Biochemist: The site on this target, a peptidyl-prolyl cis-trans isomerase, mixes aromatic rings and methionines with many acidic side chains. How does a nanobody cover the greasy parts without burying unpartnered charges?

The target is: MQIKKDSVVSLNYQMFDDSGELIDESQEPMVYLHGGYDGIFPQVEEALHGKTVGDKVDVTMEPEYAFGEYDDSLIRHEDIDLFPEDIEEGMMFEADDDESGESMVFTVKEIANGKVTLDGNHPLAGKTLRFAATVGAVRDASQEELEHGHAHDPEGHHHHH

The starting nanobody is: QVQLQESGGGLVQAGGSLRLSCAVSGSGFFTLYEGWYRQAPGKQREFVASIMFFGEPYYRDSVKGRFTISRDNAKNTVYLQMNSLKPEDTAVYYCNAFFYSFFSSDRMRAYWGQGTQVTVSS

Structure prediction before any mutation:
């Protein structure tokens, strides 16, 4: 069966950063609903269209098609007095952003000179990513999957419910 | 449908060791960051350690040299090895994780486990 709109596709994949280092890989097949349901990176979905079981794809995605360009305007400098005494570099937390007025995720990048530097970018922002995958299985989606707009994992990743 | 499952807590004598585990499961998401926090009765929750995917680990000063965070990508599990435990390490330990989907526009949210008790007796 070839991958087409409304296929449920299983993949084994590896994802690499722009230095060629492995940043993620599947241990169990990744499953998604094919056909514009936002189940996978668009450029990877395009490359998978018409592929069959055992076929491989290898897609390089520039930041705008991955996690976005790095945006220096998402850097904040705040007085250390606004934070718990145990604030550390590398902490991530969700907080309201005074400039945007929205809740955002920040990473503590630096603590120096009585200031805390926060980064509101996605940690993979600005990175070119390479996604290499092998098609493991292809089936038609069920009516329920189509109505929900996403694949249901037949192996029960939450089977302890 | 993301789940965090903590394990490895318990009672230990001062100077002893414990290893905490945080297993992450879910479909359509990638774990980007995992952290450990702790909360003793009547105190604010405090940061302990964190690790980013293939990144350098970070530690609060009071646990540096005693605690080690590590990631097993094959099992989608993060460990906190706690050595040379002190009574002041007694707390409920929480796993924290941030995930992303395959869409760059998805807003990340913090996910938390239910906590595991660590008790260090003198």
């Amino acid at each position: 069966m070839q991958i087409k709109k409304d296929s449920v596709v299983s993949l084994n994949y590896q994802m690499f950063d722009d230095s060629g280092e492995l940043i993620d890989e599947s241990q169990e097949p990744m499953v998604y609903l094919h056909g514009g349901y936002d189940g996978i990176f668009p450029q990877v979905e395009e490359a998978l269209h018409g592929k069959t079981v055992g076929d491989k794809v290898d897609v390089t995605m520039e930041p705008e098609y991955a996690f976005g360009e790095y945006d220096d305007s998402l850097i904040r400098h705040e007085d250390i007095d606004l934070f718990p005494e145990d604030i550390e570099e590398g902490m991530m937390f969700e907080a309201d952003d005074d400039e945007s007025g929205e809740s955002m995720v920040f990473t503590v990048k630096e603590i120096a000179n009585g200031k805390v530097t926060l980064d509101g970018n996605h940690p993979l922002a600005g990175k070119t990513l390479r996604f290499a995958a092998t098609v493991g299985a292809v089936r038609d989606a069920s009516q329920e999957e189509l109505e929900h707009g996403h694949a249901h994992d037949p192996e029960g990743h939450h089977h302890h419910h | 449908q993301v789940q965090l499952q903590e394990s490895g807590g318990g009672l230990v004598q001062a100077g002893g060791s414990l290893r905490l585990s945080c297993a992450v499961s879910g479909s359509g998401f990638f774990t980007l960051y995992e952290g450990w926090y702790r909360q003793a009765p009547g105190k604010q929750r405090e940061f302990v350690a964190s690790i980013m995917f293939f990144g350098e680990p970070y530690y609060r000063d009071s646990v540096k040299g005693r605690f080690t965070i590590s990631r097993d990508n094959a099992k989608n599990t993060v460990y906190l090895q706690m050595n040379s435990l002190k009574p002041e390490d007694t707390a409920v330990y929480y796993c924290n994780a941030f995930f992303y989907s395959f869409f760059s526009s998805d807003r990340m949210r913090a996910y938390w486990g239910q906590g595991t008790q660590v008790t260090v007796s003198s």

Structural biologist: We can compare candidates, each made from the best design so far, which I call the reference. All structures and outcomes here are predictions, with no laboratory measurement behind them. Numbering runs sequentially along each chain, without an antibody scheme.

Biochemist: Take the binder's Tyr33 to Ser in CDR1, with Phe102 to Tyr in CDR3.

Structural biologist: Tyr33 hydrogen-bonds to the target backbone at Gly90 and Met92 and touches Met91, while Phe102 meets target Met30 and Phe41. The candidate ranks worse and has no reliable docking arrangement. Serine probably cannot reach tyrosine's partners, but either mutation could be responsible.

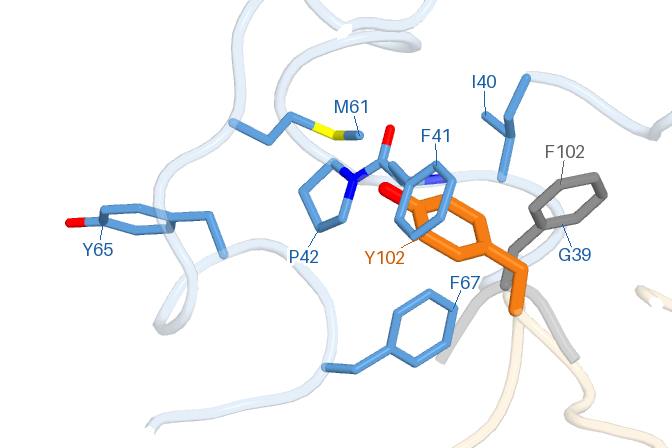
Phe102 to Tyr overlaid on the reference pose near target Ile40, Phe41 and Phe67, with the old side chain gray, the new one orange and target residues blue. In every panel, a dashed line is a polar contact in that particular model; the text counts only contacts that most of the models share.

Biochemist: What about Ser50 to Met in CDR2?

Structural biologist: Ser50 hydrogen-bonds to the backbone of target Gly90. The calculation disfavors the mutation and cannot place the binder with confidence. Methionine lacks the hydroxyl and may be too long to fit there.

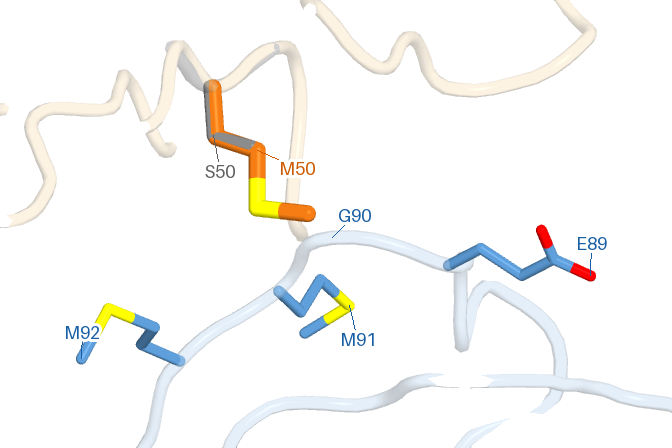
Ser50 to Met overlaid on the reference pose near target Glu89, Gly90, Met91 and Met92.

Biochemist: And Met52 to Phe in CDR2, with Tyr100 to Asp in CDR3?

Structural biologist: Met52 touches target Pro123, and Tyr100 lies against target Phe67 and His122. The modelled interface improves, making this the reference. Phe52 now rests on target Met92 and Thr107, and Asp100 hydrogen-bonds to His122. Binder Phe102 also gains target Phe131, while binder Phe54 leaves target Ile23. Both the ring and the carboxylate plausibly help, but their contributions cannot be separated.

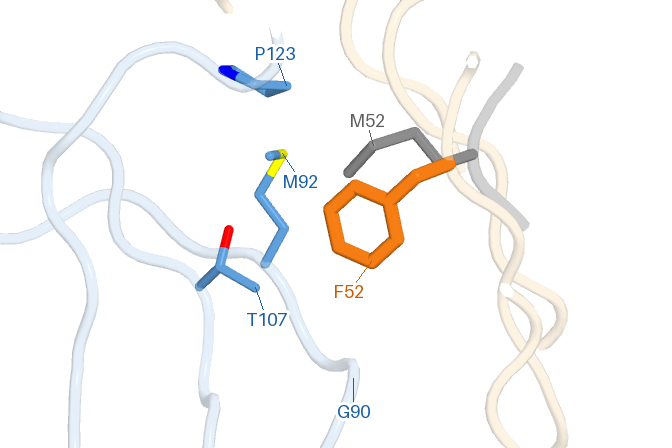
Met52 to Phe with target Gly90, Met92, Thr107 and Pro123.

Biochemist: How does Phe53 to Tyr in CDR2 fare?

Structural biologist: Phe53 contacts target Ile23, Pro123 and Leu124. The candidate ranks better and becomes the reference. Tyr53 retains Ile23 and Leu124 and hydrogen-bonds to target Asp17. Tyrosine seems to suit this boundary, offering a ring to the hydrocarbon and a hydroxyl to the acid.

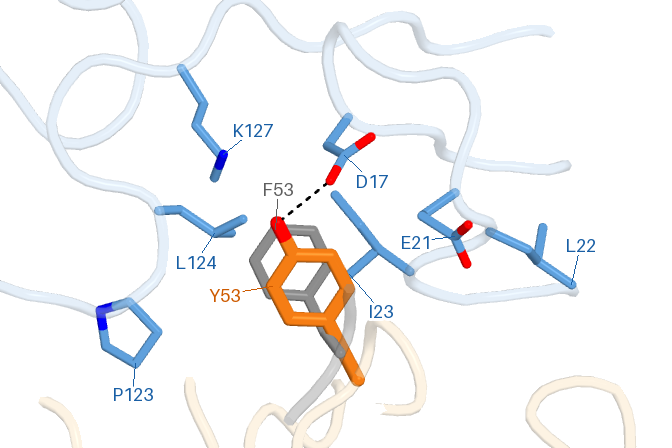
Phe53 to Tyr with target Asp17, Ile23, Pro123 and Leu124.

Biochemist: What of Phe98 to Leu with Arg107 to Glu, both in CDR3?

Structural biologist: Phe98 covers target Met92, Phe93, Glu94 and Val105, and Arg107 hydrogen-bonds to the backbone of target Ser103. The modelled interface deteriorates sharply. Leu98 reaches target Pro123 but loses Phe93 and Glu94, and Glu107 finds no steady partner. Binder Glu46 and Asp61 also sit near target Asp86 and Glu88. Lost ring contact and charge repulsion could both contribute.

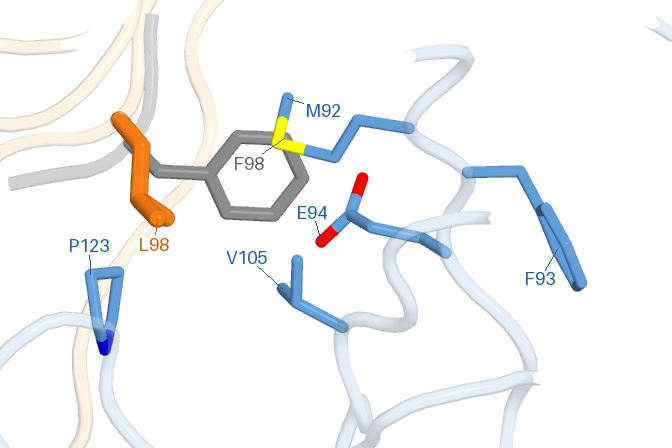
Phe98 to Leu with target Met92, Phe93, Glu94, Val105 and Pro123.

Biochemist: Consider Phe98 to Ser with Phe102 to Gln.

Structural biologist: Phe98 has those same partners, and in this reference Phe102 nestles among target Tyr13, Met15, Met30, Phe41 and Phe131. The pair is strongly disfavored by the calculation, and the binder docks differently. Ser98 only grazes target Val105, while Gln102 lies by target Asp38. Polar replacements presumably give up too much hydrophobic burial, though I cannot divide the cost between them.

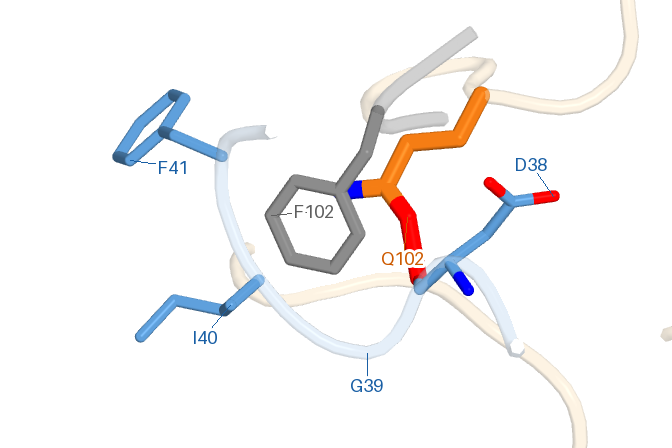
Phe102 to Gln near target Asp38, Gly39, Ile40 and Phe41, with the reference overlaid on the candidate's pose.

Biochemist: What happens with Tyr58 to Asn in CDR2?

Structural biologist: Tyr58 lies over target Glu89 and Gly90. This candidate ranks worse. Asn58 hardly reaches them, binder Tyr33 loses its bond to Gly90, and binder Asp61 approaches the like charge of target Glu88. The broad ring may steady this whole edge of the interface.

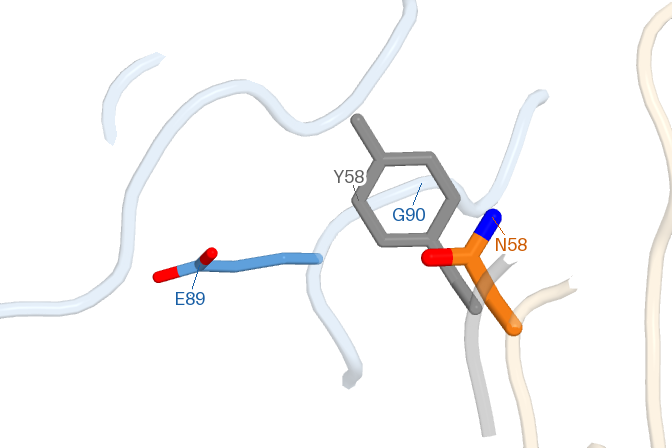
Tyr58 to Asn with target Glu89 and Gly90.

Biochemist: And Asp100 to Phe?

Structural biologist: Asp100 touches target Phe67 and hydrogen-bonds to target His122. The mutation is predicted to destabilize the complex greatly, and the pose changes. Phe100 keeps the Phe67 contact but cannot make that bond. The polar link probably matters more here than added hydrophobic surface.

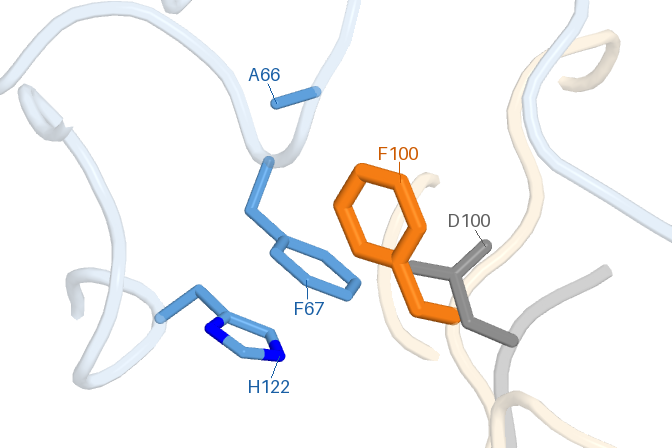
Asp100 to Phe near target Ala66, Phe67 and His122, with the reference overlaid on the candidate's pose.

Biochemist: What does Phe103 to Ser in CDR3 do?

Structural biologist: Phe103 leans on target Asp38. Serine is favored by the calculation and joins the reference. It hydrogen-bonds to the Asp38 backbone and touches target Gly39, while neighboring binder Phe102 gains target Ile40. A small polar residue probably lets the loop settle closer, outweighing the loss of a bond from binder Asn73 to the backbone of target Leu22.

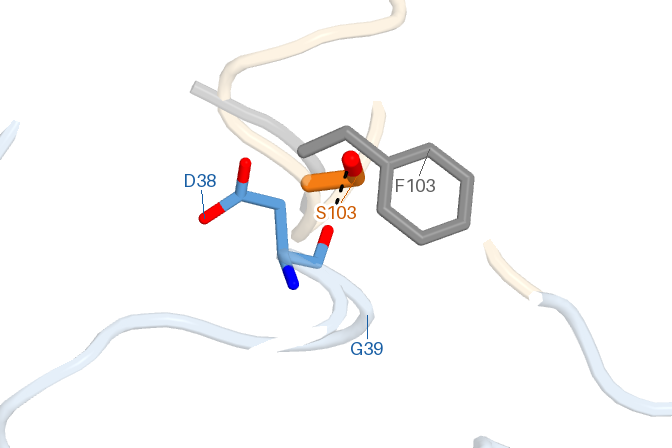
Phe103 to Ser with target Asp38 and Gly39.

Biochemist: How about Phe102 to Ile with Ser105 to Pro, also in CDR3?

Structural biologist: Phe102 fills its hydrophobic pocket and shares a main-chain hydrogen bond with target Phe41, whereas Ser105 just brushes target Asp38. The candidate ranks far worse. Ile102 loses that bond and target Met15, Pro105 remains peripheral, and binder Tyr53 leaves target Asp17. Isoleucine may fill the pocket poorly, or proline may distort the loop.

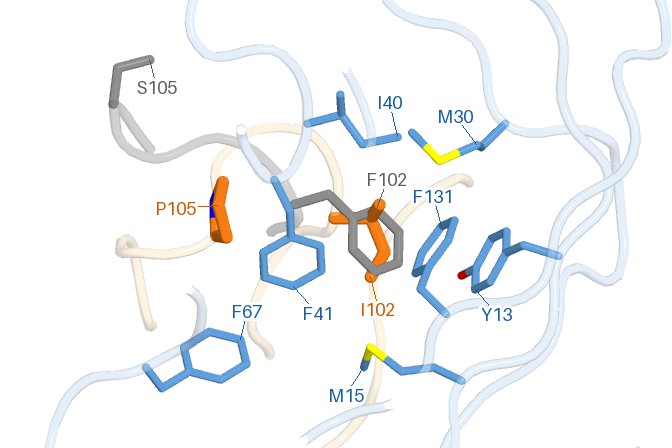
Phe102 to Ile and Ser105 to Pro with target Tyr13, Met15, Met30, Ile40, Phe41 and Phe131.

Biochemist: And Met108 to Thr in CDR3?

Structural biologist: Met108 spans target Met92, Val105, His122 and Pro123. The ranking is essentially unchanged, so the reference keeps methionine. Thr108 retains only Val105, while binder Ala110 picks up target Glu94. Methionine's wider reach apparently adds little, so a well-connected residue can still be replaceable.

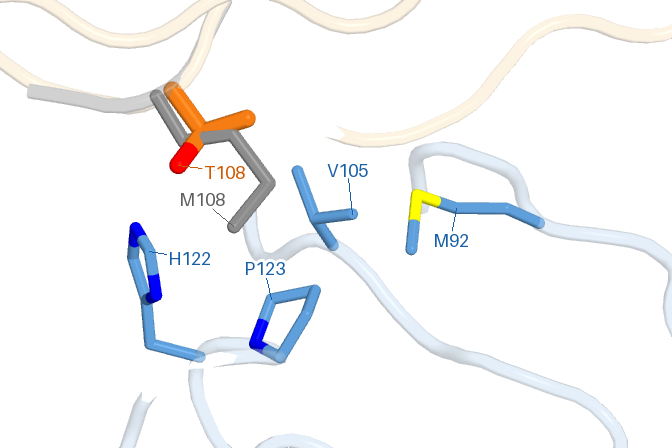
Met108 to Thr with target Met92, Val105, His122 and Pro123.

Biochemist: Take Gly28 to Asn in CDR1, with Phe98 to Leu.

Structural biologist: Gly28 skims target Met30, and Phe98 covers the target strand from Met92 to Glu94, plus Val105. The modelled interface deteriorates greatly. Asn28 bonds to the backbone of target Val31, and binder Arg60 forms a salt bridge with target Asp86, but Leu98 again misses Phe93 and Glu94. The new polar links do not compensate, and suspicion falls on the leucine.

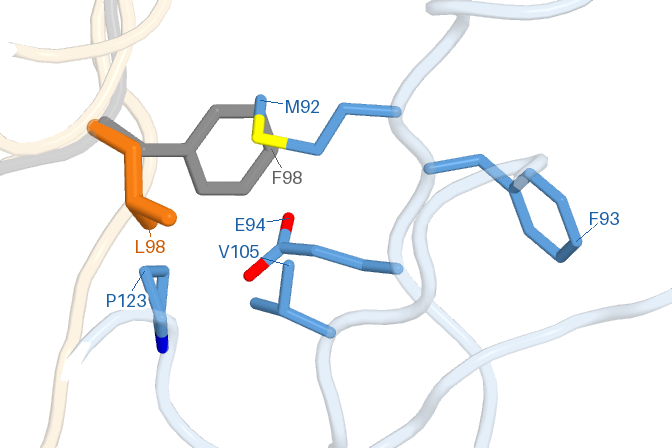
Phe98 to Leu with target Met92, Phe93, Glu94, Val105 and Pro123.

Biochemist: What if Phe98 to Leu comes with Ser103 to Asn?

Structural biologist: Phe98 starts on that same strand, and Ser103 contacts target Asp38 and Gly39. This pair also ranks far worse. Asn103 preserves the Asp38 backbone bond, but Leu98 touches only target Val105 and Pro123, and binder Tyr33 and Phe52 lose contacts around target Met92. Leucine is never tested alone, yet the recurring pattern suggests that the ring supports its neighbors.

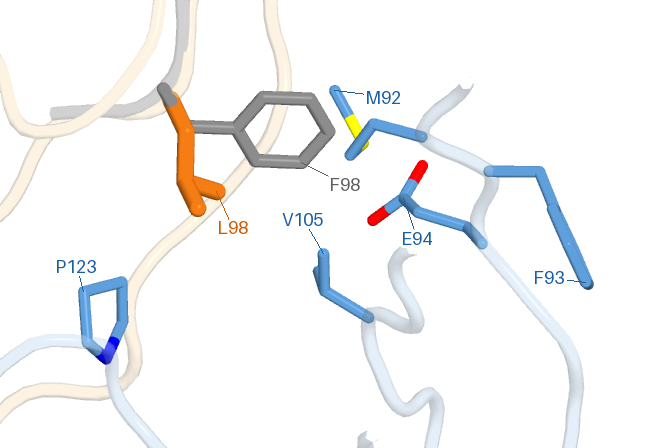
Phe98 to Leu beside target Met92, Phe93, Glu94, Val105 and Pro123.

Biochemist: What about Ser103 to Tyr?

Structural biologist: Ser103 bonds to the backbone of target Asp38 and sits against Gly39. The calculation strongly disfavors tyrosine and finds no dependable pose. Bulk may prevent the close approach that serine allows, although phenylalanine docks here in earlier designs, so size is an incomplete explanation.

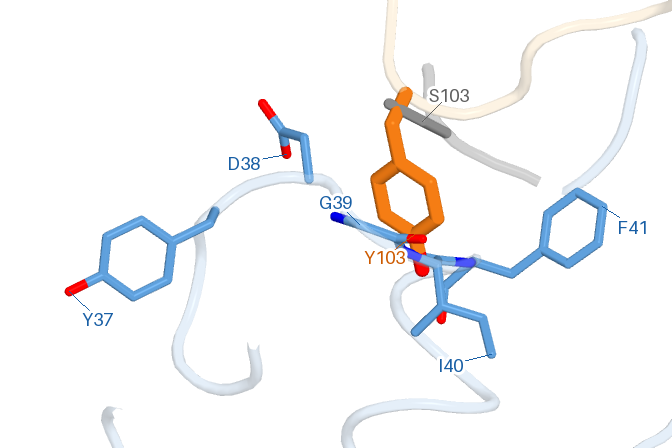
Ser103 to Tyr overlaid on the reference pose near target Tyr37, Asp38, Gly39 and Phe41.

Biochemist: And Ser101 to Lys in CDR3?

Structural biologist: Ser101 makes only glancing contact with target Phe67. Lysine is predicted to destabilize the complex severely. It reaches target Asp38, but binder Ser103 loses its bond there, and binder Tyr53 loses its bond to target Asp17. The long side chain may displace the loop, despite offering the opposite charge.

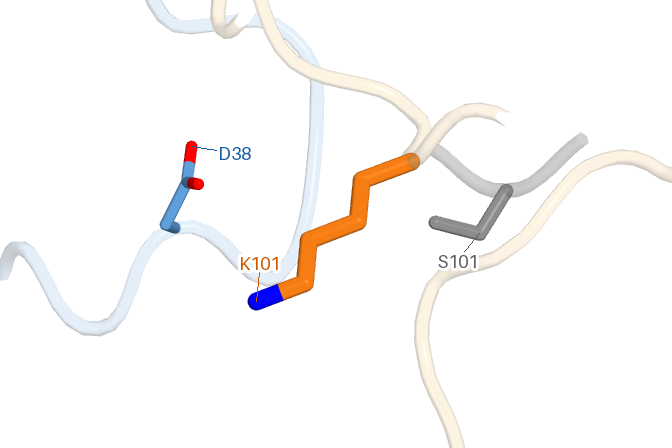
Ser101 to Lys with target Asp38.

Biochemist: How does Tyr53 to Phe compare?

Structural biologist: Tyr53 touches target Ile23 and Leu124 and bonds to Asp17. The reversal ranks worse. Phe53 keeps Ile23 and Leu124 and adds target Pro123 and Lys127, but loses Asp17. Only the hydroxyl differs, which supports the value of its hydrogen bond.

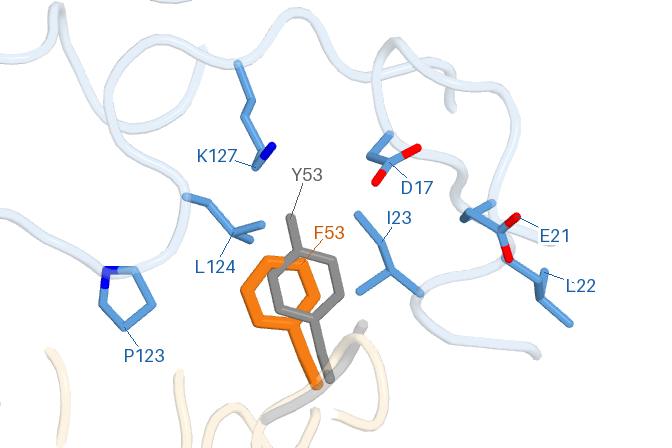
Tyr53 to Phe with target Asp17, Ile23, Pro123, Leu124 and Lys127.

Biochemist: What of Ser101 to Asn?

Structural biologist: Ser101 sits at the fringe of target Phe67. With asparagine, the modelled interface deteriorates. Asn101 is equally marginal, yet binder Tyr33 and Tyr53 lose their bonds to target Met92 and Asp17. Its own contacts do not explain this. As with lysine, a larger residue may alter the loop's shape.

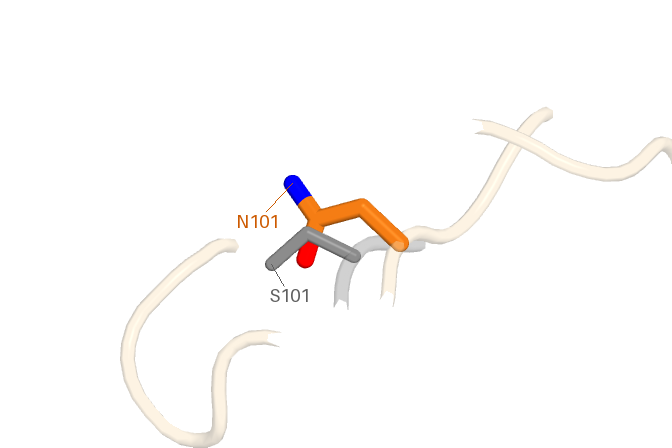
Ser101 to Asn, with no target residue near enough to be drawn.

Biochemist: And Phe102 to Tyr with Ser103 to Gly?

Structural biologist: Phe102 occupies the pocket around target Phe41, and Ser103 holds the backbone of target Asp38. The combination is disfavored by the calculation. Tyr102 keeps the pocket contacts and adds hydrogen bonds to target Tyr13 and Asp24. However, Gly103 loses the Asp38 bond, and binder Tyr53 loses its bond to target Asp17. Those losses may outweigh the gains, so tyrosine's own effect remains uncertain.

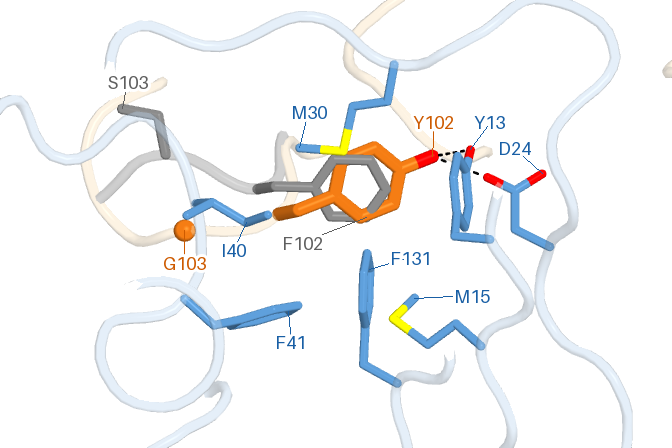
Phe102 to Tyr and Ser103 to Gly with target Tyr13, Met15, Asp24, Met30, Phe41 and Phe131.

Biochemist: Which design comes out best overall?

Structural biologist: The one carrying Met52 to Phe, Phe53 to Tyr, Tyr100 to Asp and Phe103 to Ser. It ranks far better than the start, with a confidently predicted interface.

Its sequence is: QVQLQESGGGLVQAGGSLRLSCAVSGSGFFTLYEGWYRQAPGKQREFVASIFYFGEPYYRDSVKGRFTISRDNAKNTVYLQMNSLKPEDTAVYYCNAFFDSFSSSDRMRAYWGQGTQVTVSS

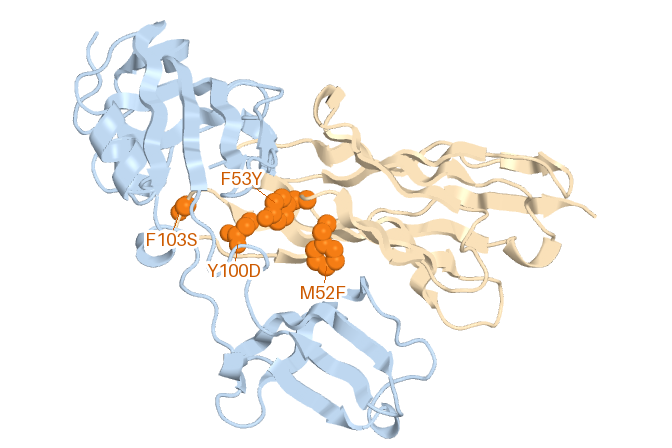
The whole final complex, with the target pale blue, the binder pale orange and side chains that differ from the start as orange spheres.

Biochemist: So what does this target want from a binder?

Structural biologist: The predictions favor aromatic anchors bordered by well-placed hydrogen bonds. Binder Phe102 fills the pocket around target Phe41, and binder Phe98 covers the strand around target Phe93, although the evidence for both comes from paired mutations. The binder's Tyr33, Ser50, Phe52 and Tyr58 hold the target stretch from Glu89 to Met92 with rings and hydroxyls.

At the polar spots, the calculation prefers binder Tyr53 facing target Asp17, binder Asp100 facing target His122, and a small serine at binder position 103 against the target's Asp38 backbone. Binder position 108 tolerates a shorter side chain. The predictions argue against enlarging binder Ser50, Ser101 or Ser103, shrinking the aromatic anchors, trading hydrogen bonds for extra grease, and bringing binder acids close to target Asp86 and Glu88.